Tuning a nanobody against a DUF4402 protein

The surface this nanobody covers is made mostly of beta strands, which offer backbone groups for hydrogen bonding and nonpolar side chains for packing. It belongs to a DUF4402 domain-containing protein from Bacteroidota. The structures here, like every shift in binding, come from computation and not from measurement.

Target sequence: MKLKCLFAVIMLLLAAQTFRAQGQDMMYVEILNPFNFGKVAVTGWSGSVSIQVANGNFNRLATGDVVLKDVGYYSPATIQISLDKRAKNYKLTQIVPPNQVTLTRQSGSQTITISNITYWPVPNYHLLKHNPLTIYLGGTIQLSDYLTNPGGIYNGTMALTIVYE

Starting nanobody: QVQLQESGGGLVQAGGSLRLSCAASGTTVSDNSMGWYRQAPGKEREFVAAILVNGNTLYADSVKGRFTISRDNAKNTVYLQMNSLKPEDTAVYYCAVLTIIIGRRNPYLYWGQGTQVTVSS

Predicted starting complex, target first:
Amino acid sequence: MKLKCLFAVIMLLLAAQTFRAQGQDMMYVEILNPFNFGKVAVTGWSGSVSIQVANGNFNRLATGDVVLKDVGYYSPATIQISLDKRAKNYKLTQIVPPNQVTLTRQSGSQTITISNITYWPVPNYHLLKHNPLTIYLGGTIQLSDYLTNPGGIYNGTMALTIVYE
Amino acid sequence: QVQLQESGGGLVQAGGSLRLSCAASGTTVSDNSMGWYRQAPGKEREFVAAILVNGNTLYADSVKGRFTISRDNAKNTVYLQMNSLKPEDTAVYYCAVLTIIIGRRNPYLYWGQGTQVTVSS
């Protein structure tokens, strides 16, 4: 299991000497599905595609010169938060996504920026050792043309702030 | 490996002030959201304040207007300025990293060892 005990092993070795970190509980974050904005076309100069996650509903919306080419397949990003079985239970009271995230195309240098990042469901959550929490992320991308925003897989990371008790 | 070292606690009279420090190593405070928690005897650990990567701050209702979180990126240190202290603020105060990274493997939670703050009436 890639998420467990990485620091616990290091902590044991260091604690044998002069210094120990305290209060480390293992919280794991796994991506179940990446963002998938589906097939789109830019018929003019620019527009946007949004994935909305509100009240348990997912929608894909286009603005400006963007036309949605395939109604059948798109998805919000889906993450799962879980605890190591040795951790105490937590209450998550707030999740704060970043204003935007820039991703880089896997096979090139092109980038795409996701903004207006939202999530569902909203806190408070009780995060229990045997009851992982699933969160859906929505967002918006701006598109101008195929040369600037070619299709493909874009990679990167997103830093979330979590407030827990 | 991430290490957080709190300091600046002590005994203070009600109405007084203290400034807590959290020196970090193994991570950069400007790349993370950083926070303070506290735990009074016989109570669960509770959130006090956070400073986000973008500089925005969050505060528990019980400390708003009295406590201020800040950071000094050159010293890789986070501060908690505590003014108008009350006996109810008596607790061990812990510094923590509040950022999780999606798109990488093996995120985790980090806290320091804590510093005692005692507010006498």

Residues are numbered sequentially along each chain, without an antibody scheme. Every change is made to the nanobody and compared with the running best, initially the starting sequence.

We begin with Y108H in the CDR3 loop, where the tyrosine rests on the target's M26. The variant shows essentially unchanged predicted binding and is not kept. Histidine makes no steady contact, and the nanobody's I100 and L109 lose their packing on target L160 and D25. These contacts seem dispensable.

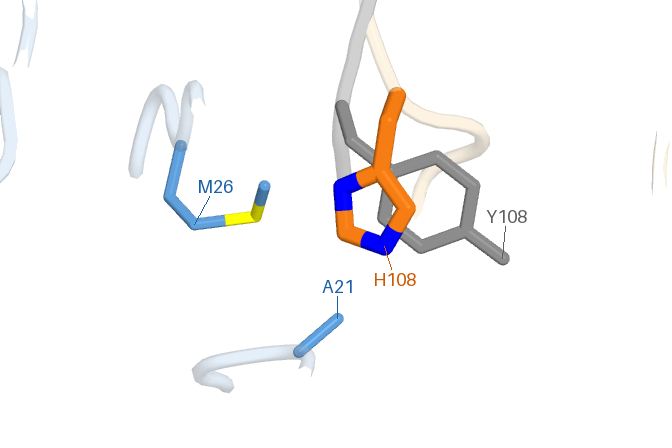
Y108H near target A21 and M26, with the old binder laid onto the new pose, the old side chain gray, the new one orange and target residues blue. Throughout, dashed lines are the polar contacts of just the one model drawn; the description keeps to bonds found in a majority of the models.

L98Y replaces a CDR3 leucine that packs against the target's Y164 and pairs its backbone with I162. It is predicted to be by far the weaker binder and is dropped. The model cannot place it reliably on the target, perhaps because a bulky ring disrupts the strand pairing.

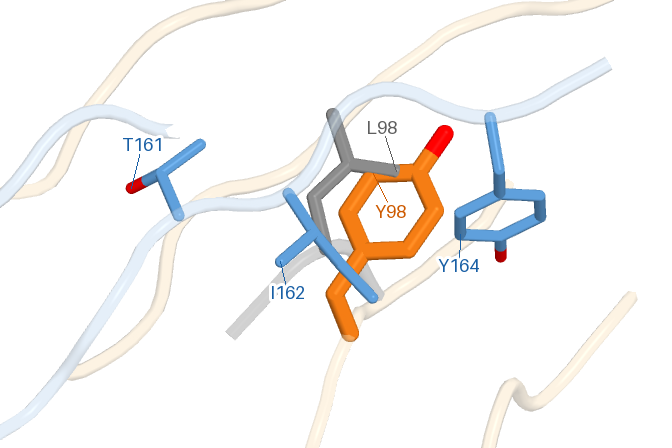
L98Y laid onto the earlier pose, with target T161, I162 and Y164.

Further along CDR3, Y110I swaps out a tyrosine lying against the target's Q24. The change renders the modelled nanobody stickier, and this becomes the running best. Isoleucine only grazes Q24, so the contacts do not explain the gain.

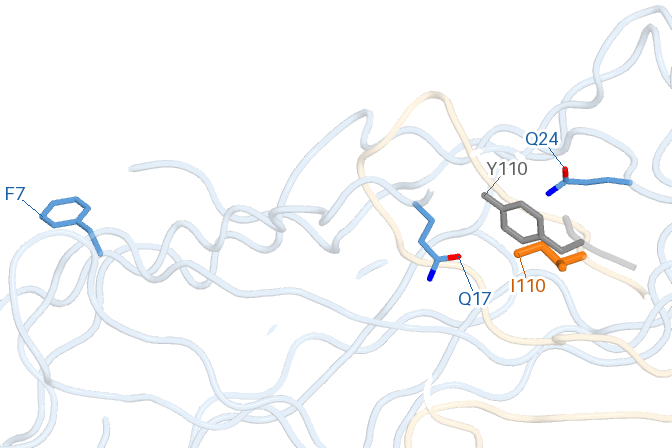
Y110I with target F7, Q17 and Q24.

G103Y adds a side chain to a CDR3 glycine whose backbone hydrogen-bonds to that of the target's V29. Predicted binding is greatly reduced, so glycine stays. No convincing complex emerges. The loop may need glycine's small size or its freedom to bend here.

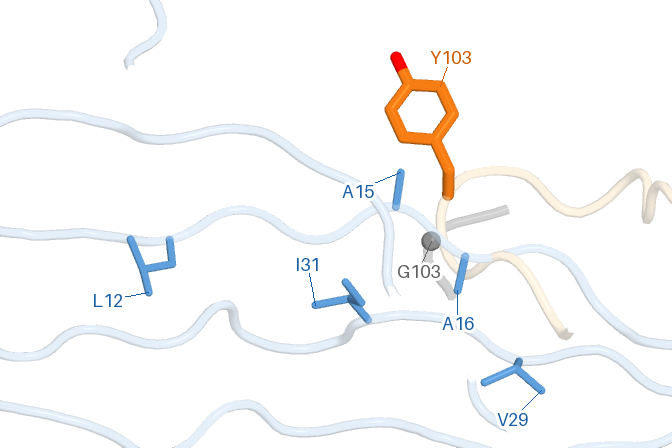
G103Y with target L12, A15, A16, V29 and I31.

In CDR1, S33R replaces a serine that touches and hydrogen-bonds to the target's T161. This design is expected to bind much more weakly and is set aside. Its position on the target is uncertain; a long, charged arginine probably cannot fit where a small hydroxyl does.

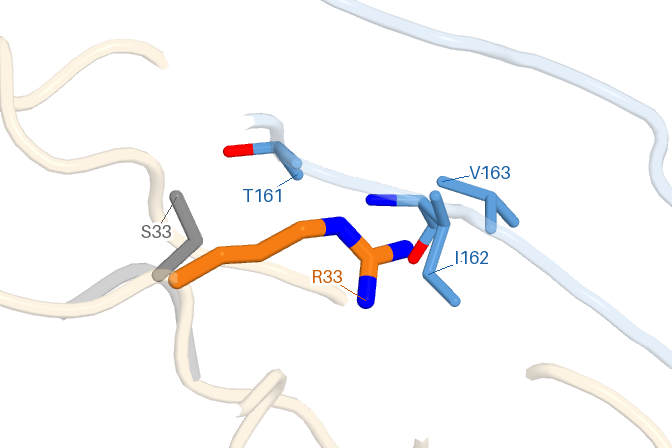
S33R laid onto the earlier pose, with target T161, I162 and V163.

I100F alters a CDR3 isoleucine that nestles among the target's V29, L160 and I162 and pairs its backbone with L160. It makes the nanobody far less sticky in the model and is discarded. No dependable binding arrangement appears. Both residues are hydrophobic, so the likely problem is the ring's size and shape.

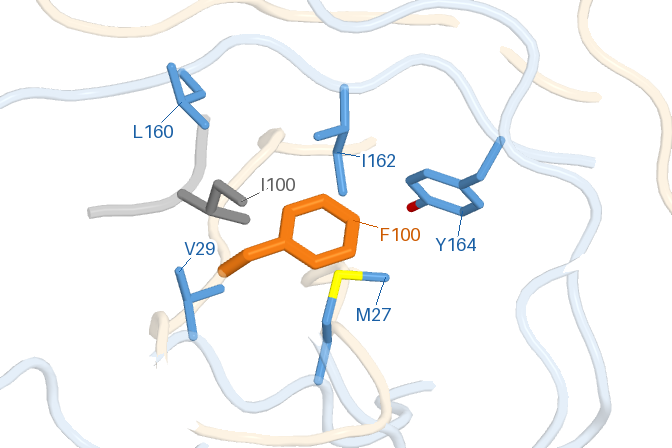
I100F laid onto the earlier pose, with target M27, V29, L160, I162 and Y164.

Next is P107V, at a CDR3 proline that just brushes the target's M26 and M27. The variant shows improved predicted binding and joins Y110I in the running best. Valine forms a backbone hydrogen bond with M27, although the nanobody's I100 loses its packing on target V29. Proline lacks a backbone NH and resists a strand shape, so replacing it plausibly lets this stretch pair with the target.

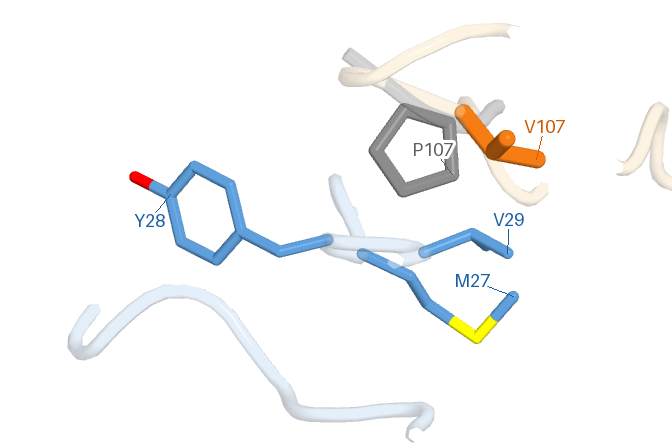
P107V with target M27, Y28 and V29.

I101T puts a polar residue in place of a CDR3 isoleucine lying on the target's T157 and A159. It is computed to be neither stronger nor weaker, and isoleucine stays. Threonine keeps the T157 contact but loses A159. Its similar branched shape may be enough here.

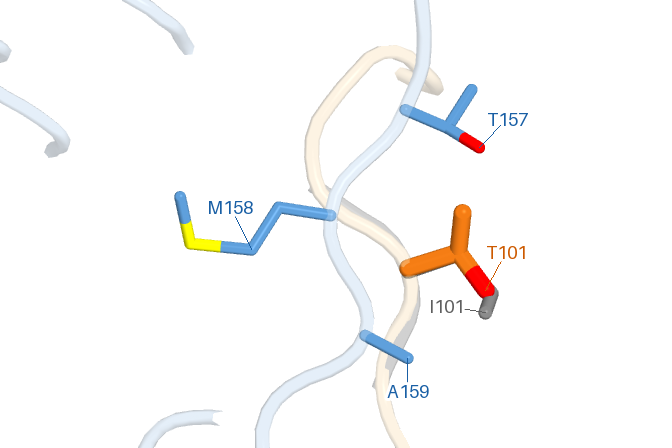
I101T with target T157, M158 and A159.

L109R changes a CDR3 leucine that packs against the target's D25, M27, Y90 and Y164 and shares a backbone hydrogen bond with D25. The modelled nanobody becomes much less sticky, and the change is dropped. Of those partners arginine keeps only Y164, while adding a hydrogen bond to the backbone of I162. Elsewhere, the nanobody's F47 loses a hydrogen bond to target E165, and its I100 comes off M27. This largely nonpolar site seems a poor home for a charge.

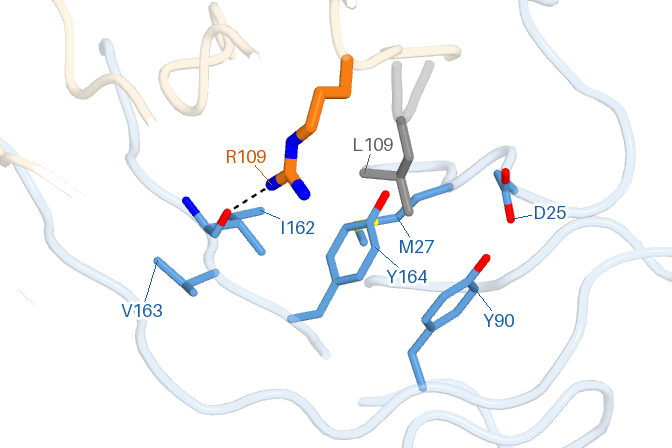
L109R with target D25, M27, Y90, I162 and Y164.

R104A trims a CDR3 arginine that hardly reaches the target's V29. Predicted binding is about the same, and the running best stands. Alanine is just as peripheral, while the nanobody's W111 picks up contact with target Q24. The arginine side chain appears to contribute little.

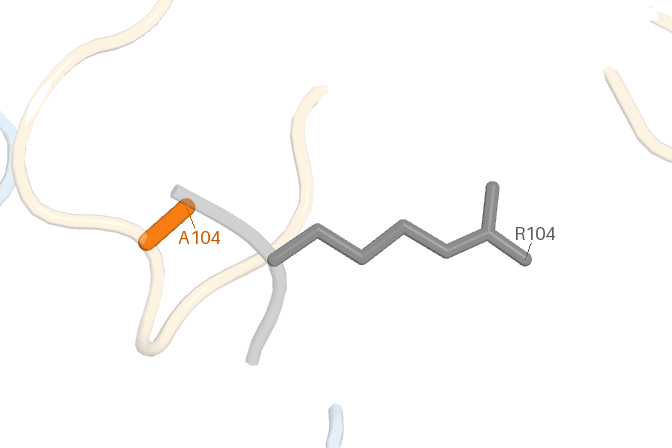
R104A, with no target residue near enough to draw.

L109A shortens the leucine that sits against the target's D25, M27, Y90 and Y164. This is predicted to be a far weaker binder and is not kept. The model finds no trustworthy complex. Alanine is nonpolar but probably too small to bridge those residues, suggesting that charge is not the only issue here.

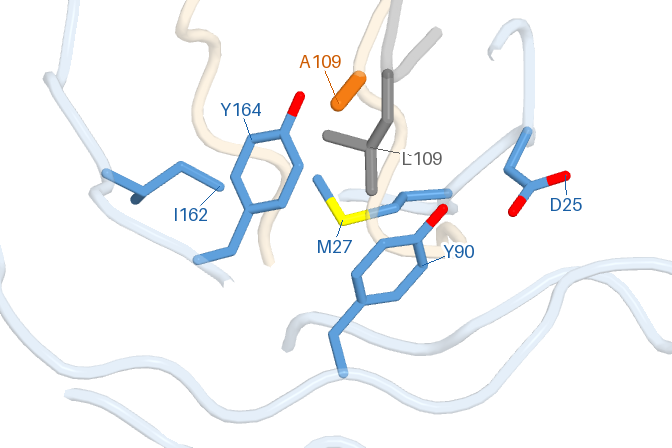
L109A laid onto the earlier pose, with target D25, M27, Y90, I162 and Y164.

S33R returns, now with P107V present, again replacing the serine bonded to the target's T161. It leaves the modelled nanobody far less sticky and is dropped again. The placement is still unreliable, so the altered CDR3 does not seem to make room for arginine.

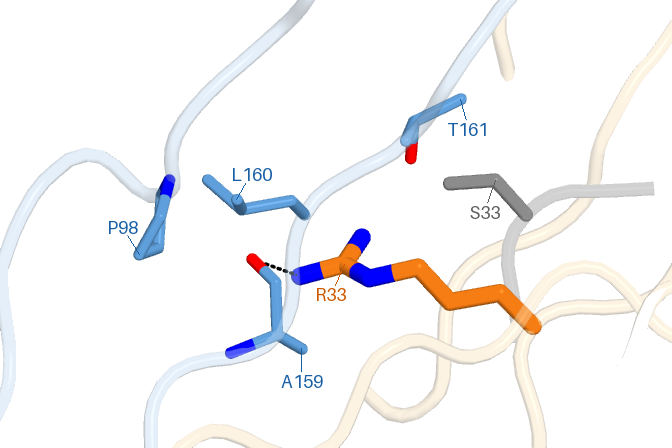
S33R with target P98, A159, L160 and T161.

L98E brings an acid to the leucine whose backbone pairs with the target's I162. The variant shows sharply reduced predicted binding, so leucine remains. It has no well-supported position on the target. Glutamate could in principle make the same backbone bond, but burying its charge is probably costly.

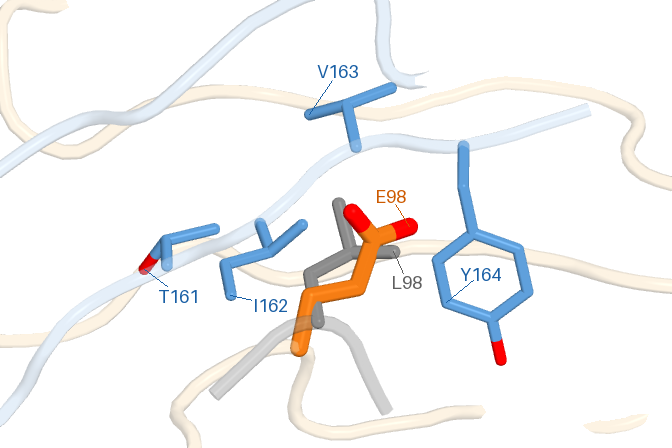
L98E with target T161, I162, V163 and Y164.

At the base of CDR3, V97T changes a valine with a backbone hydrogen bond to the target's Y164. It is predicted to be the stronger binder and becomes the running best, retaining Y110I and P107V. Threonine keeps that bond, while the nanobody's Y37, L109 and W111 lose packing on target E165, D25 and Y90, respectively. Nothing in these contacts accounts for the improvement.

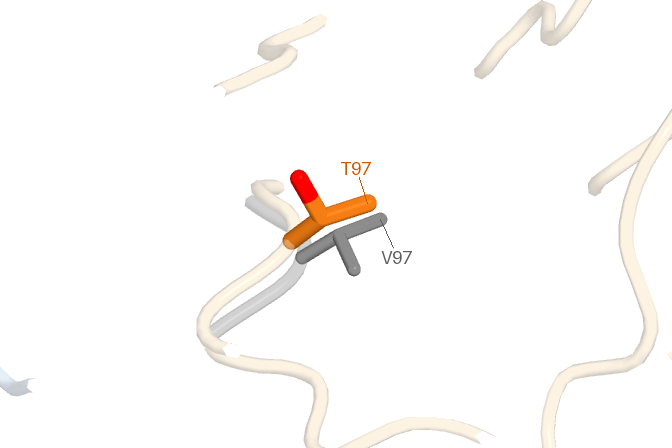
V97T, with no target residue near enough to draw.

L98I moves a branch point in the leucine, which now packs on the target's I162 and V163 and still pairs with the I162 backbone. The modelled nanobody is less sticky, though the loss is smaller than with tyrosine or glutamate, and the change is not kept. Isoleucine preserves the backbone bond but packs on T161 and Y164 instead. The site seems to depend on leucine's shape as well as its hydrophobicity.

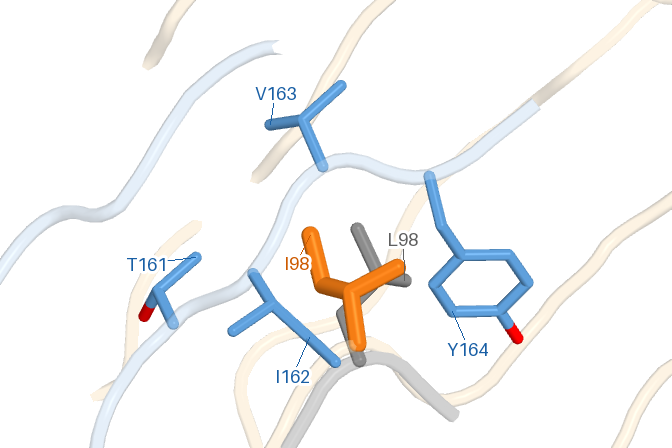
L98I with target T161, I162, V163 and Y164.

L109P replaces the leucine that packs on the target's M27, Y90 and Y164 and bonds to the D25 backbone. Predicted binding falls steeply, and leucine stays. Proline touches only M27 and loses the backbone bond. The nanobody's R105 also loses its backbone bond to target V29, and its W111 trades packing on G23 for Y164. Like arginine and alanine, proline probably cannot fill leucine's space, and it has no NH for strand pairing.

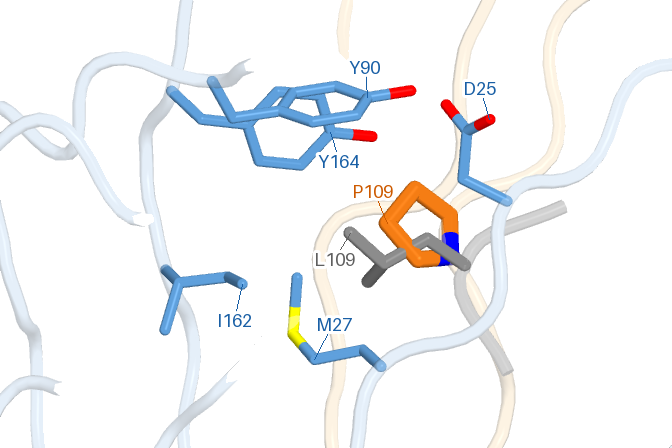
L109P with target D25, M27, Y90, I162 and Y164.

The best design overall is V97T+P107V+Y110I. It is predicted to bind far better than the starting nanobody, with a confidently modelled interface.

Final nanobody: QVQLQESGGGLVQAGGSLRLSCAASGTTVSDNSMGWYRQAPGKEREFVAAILVNGNTLYADSVKGRFTISRDNAKNTVYLQMNSLKPEDTAVYYCATLTIIIGRRNVYLIWGQGTQVTVSS

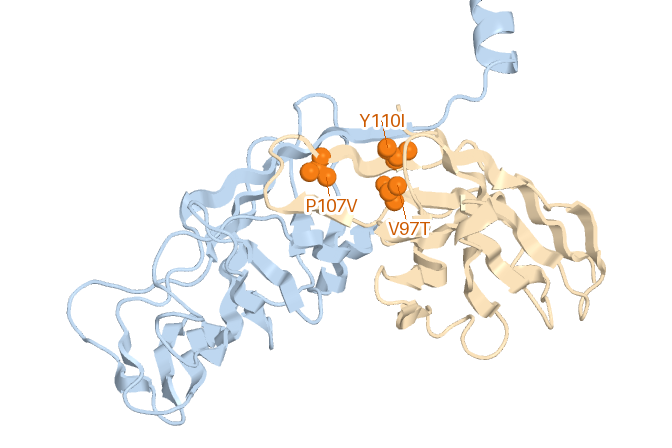
The final complex, with the target pale blue, the nanobody pale orange and the changed side chains as orange spheres.

The predictions favor a CDR3 that pairs with two stretches of target backbone. Nanobody L98, I100 and I102 bond to target I162, L160 and M158, while nanobody R105, V107, L109 and framework W111 bond to target V29, M27, D25 and G23. Nonpolar side chains complete the fit: leucine at nanobody positions 98 and 109, isoleucine at 100, and the untested I102 against target I31 and I79.

Elsewhere on the nanobody, the predictions favor a small serine at 33, glycine at 103 and valine over proline at 107. They also prefer threonine at 97 and isoleucine at 110, for unclear reasons, while positions 101, 104 and 108 tolerate the changes tried. They argue against aromatic rings at 98, 100 and 103, charges at 33, 98 and 109, isoleucine at 98, and alanine or proline at 109.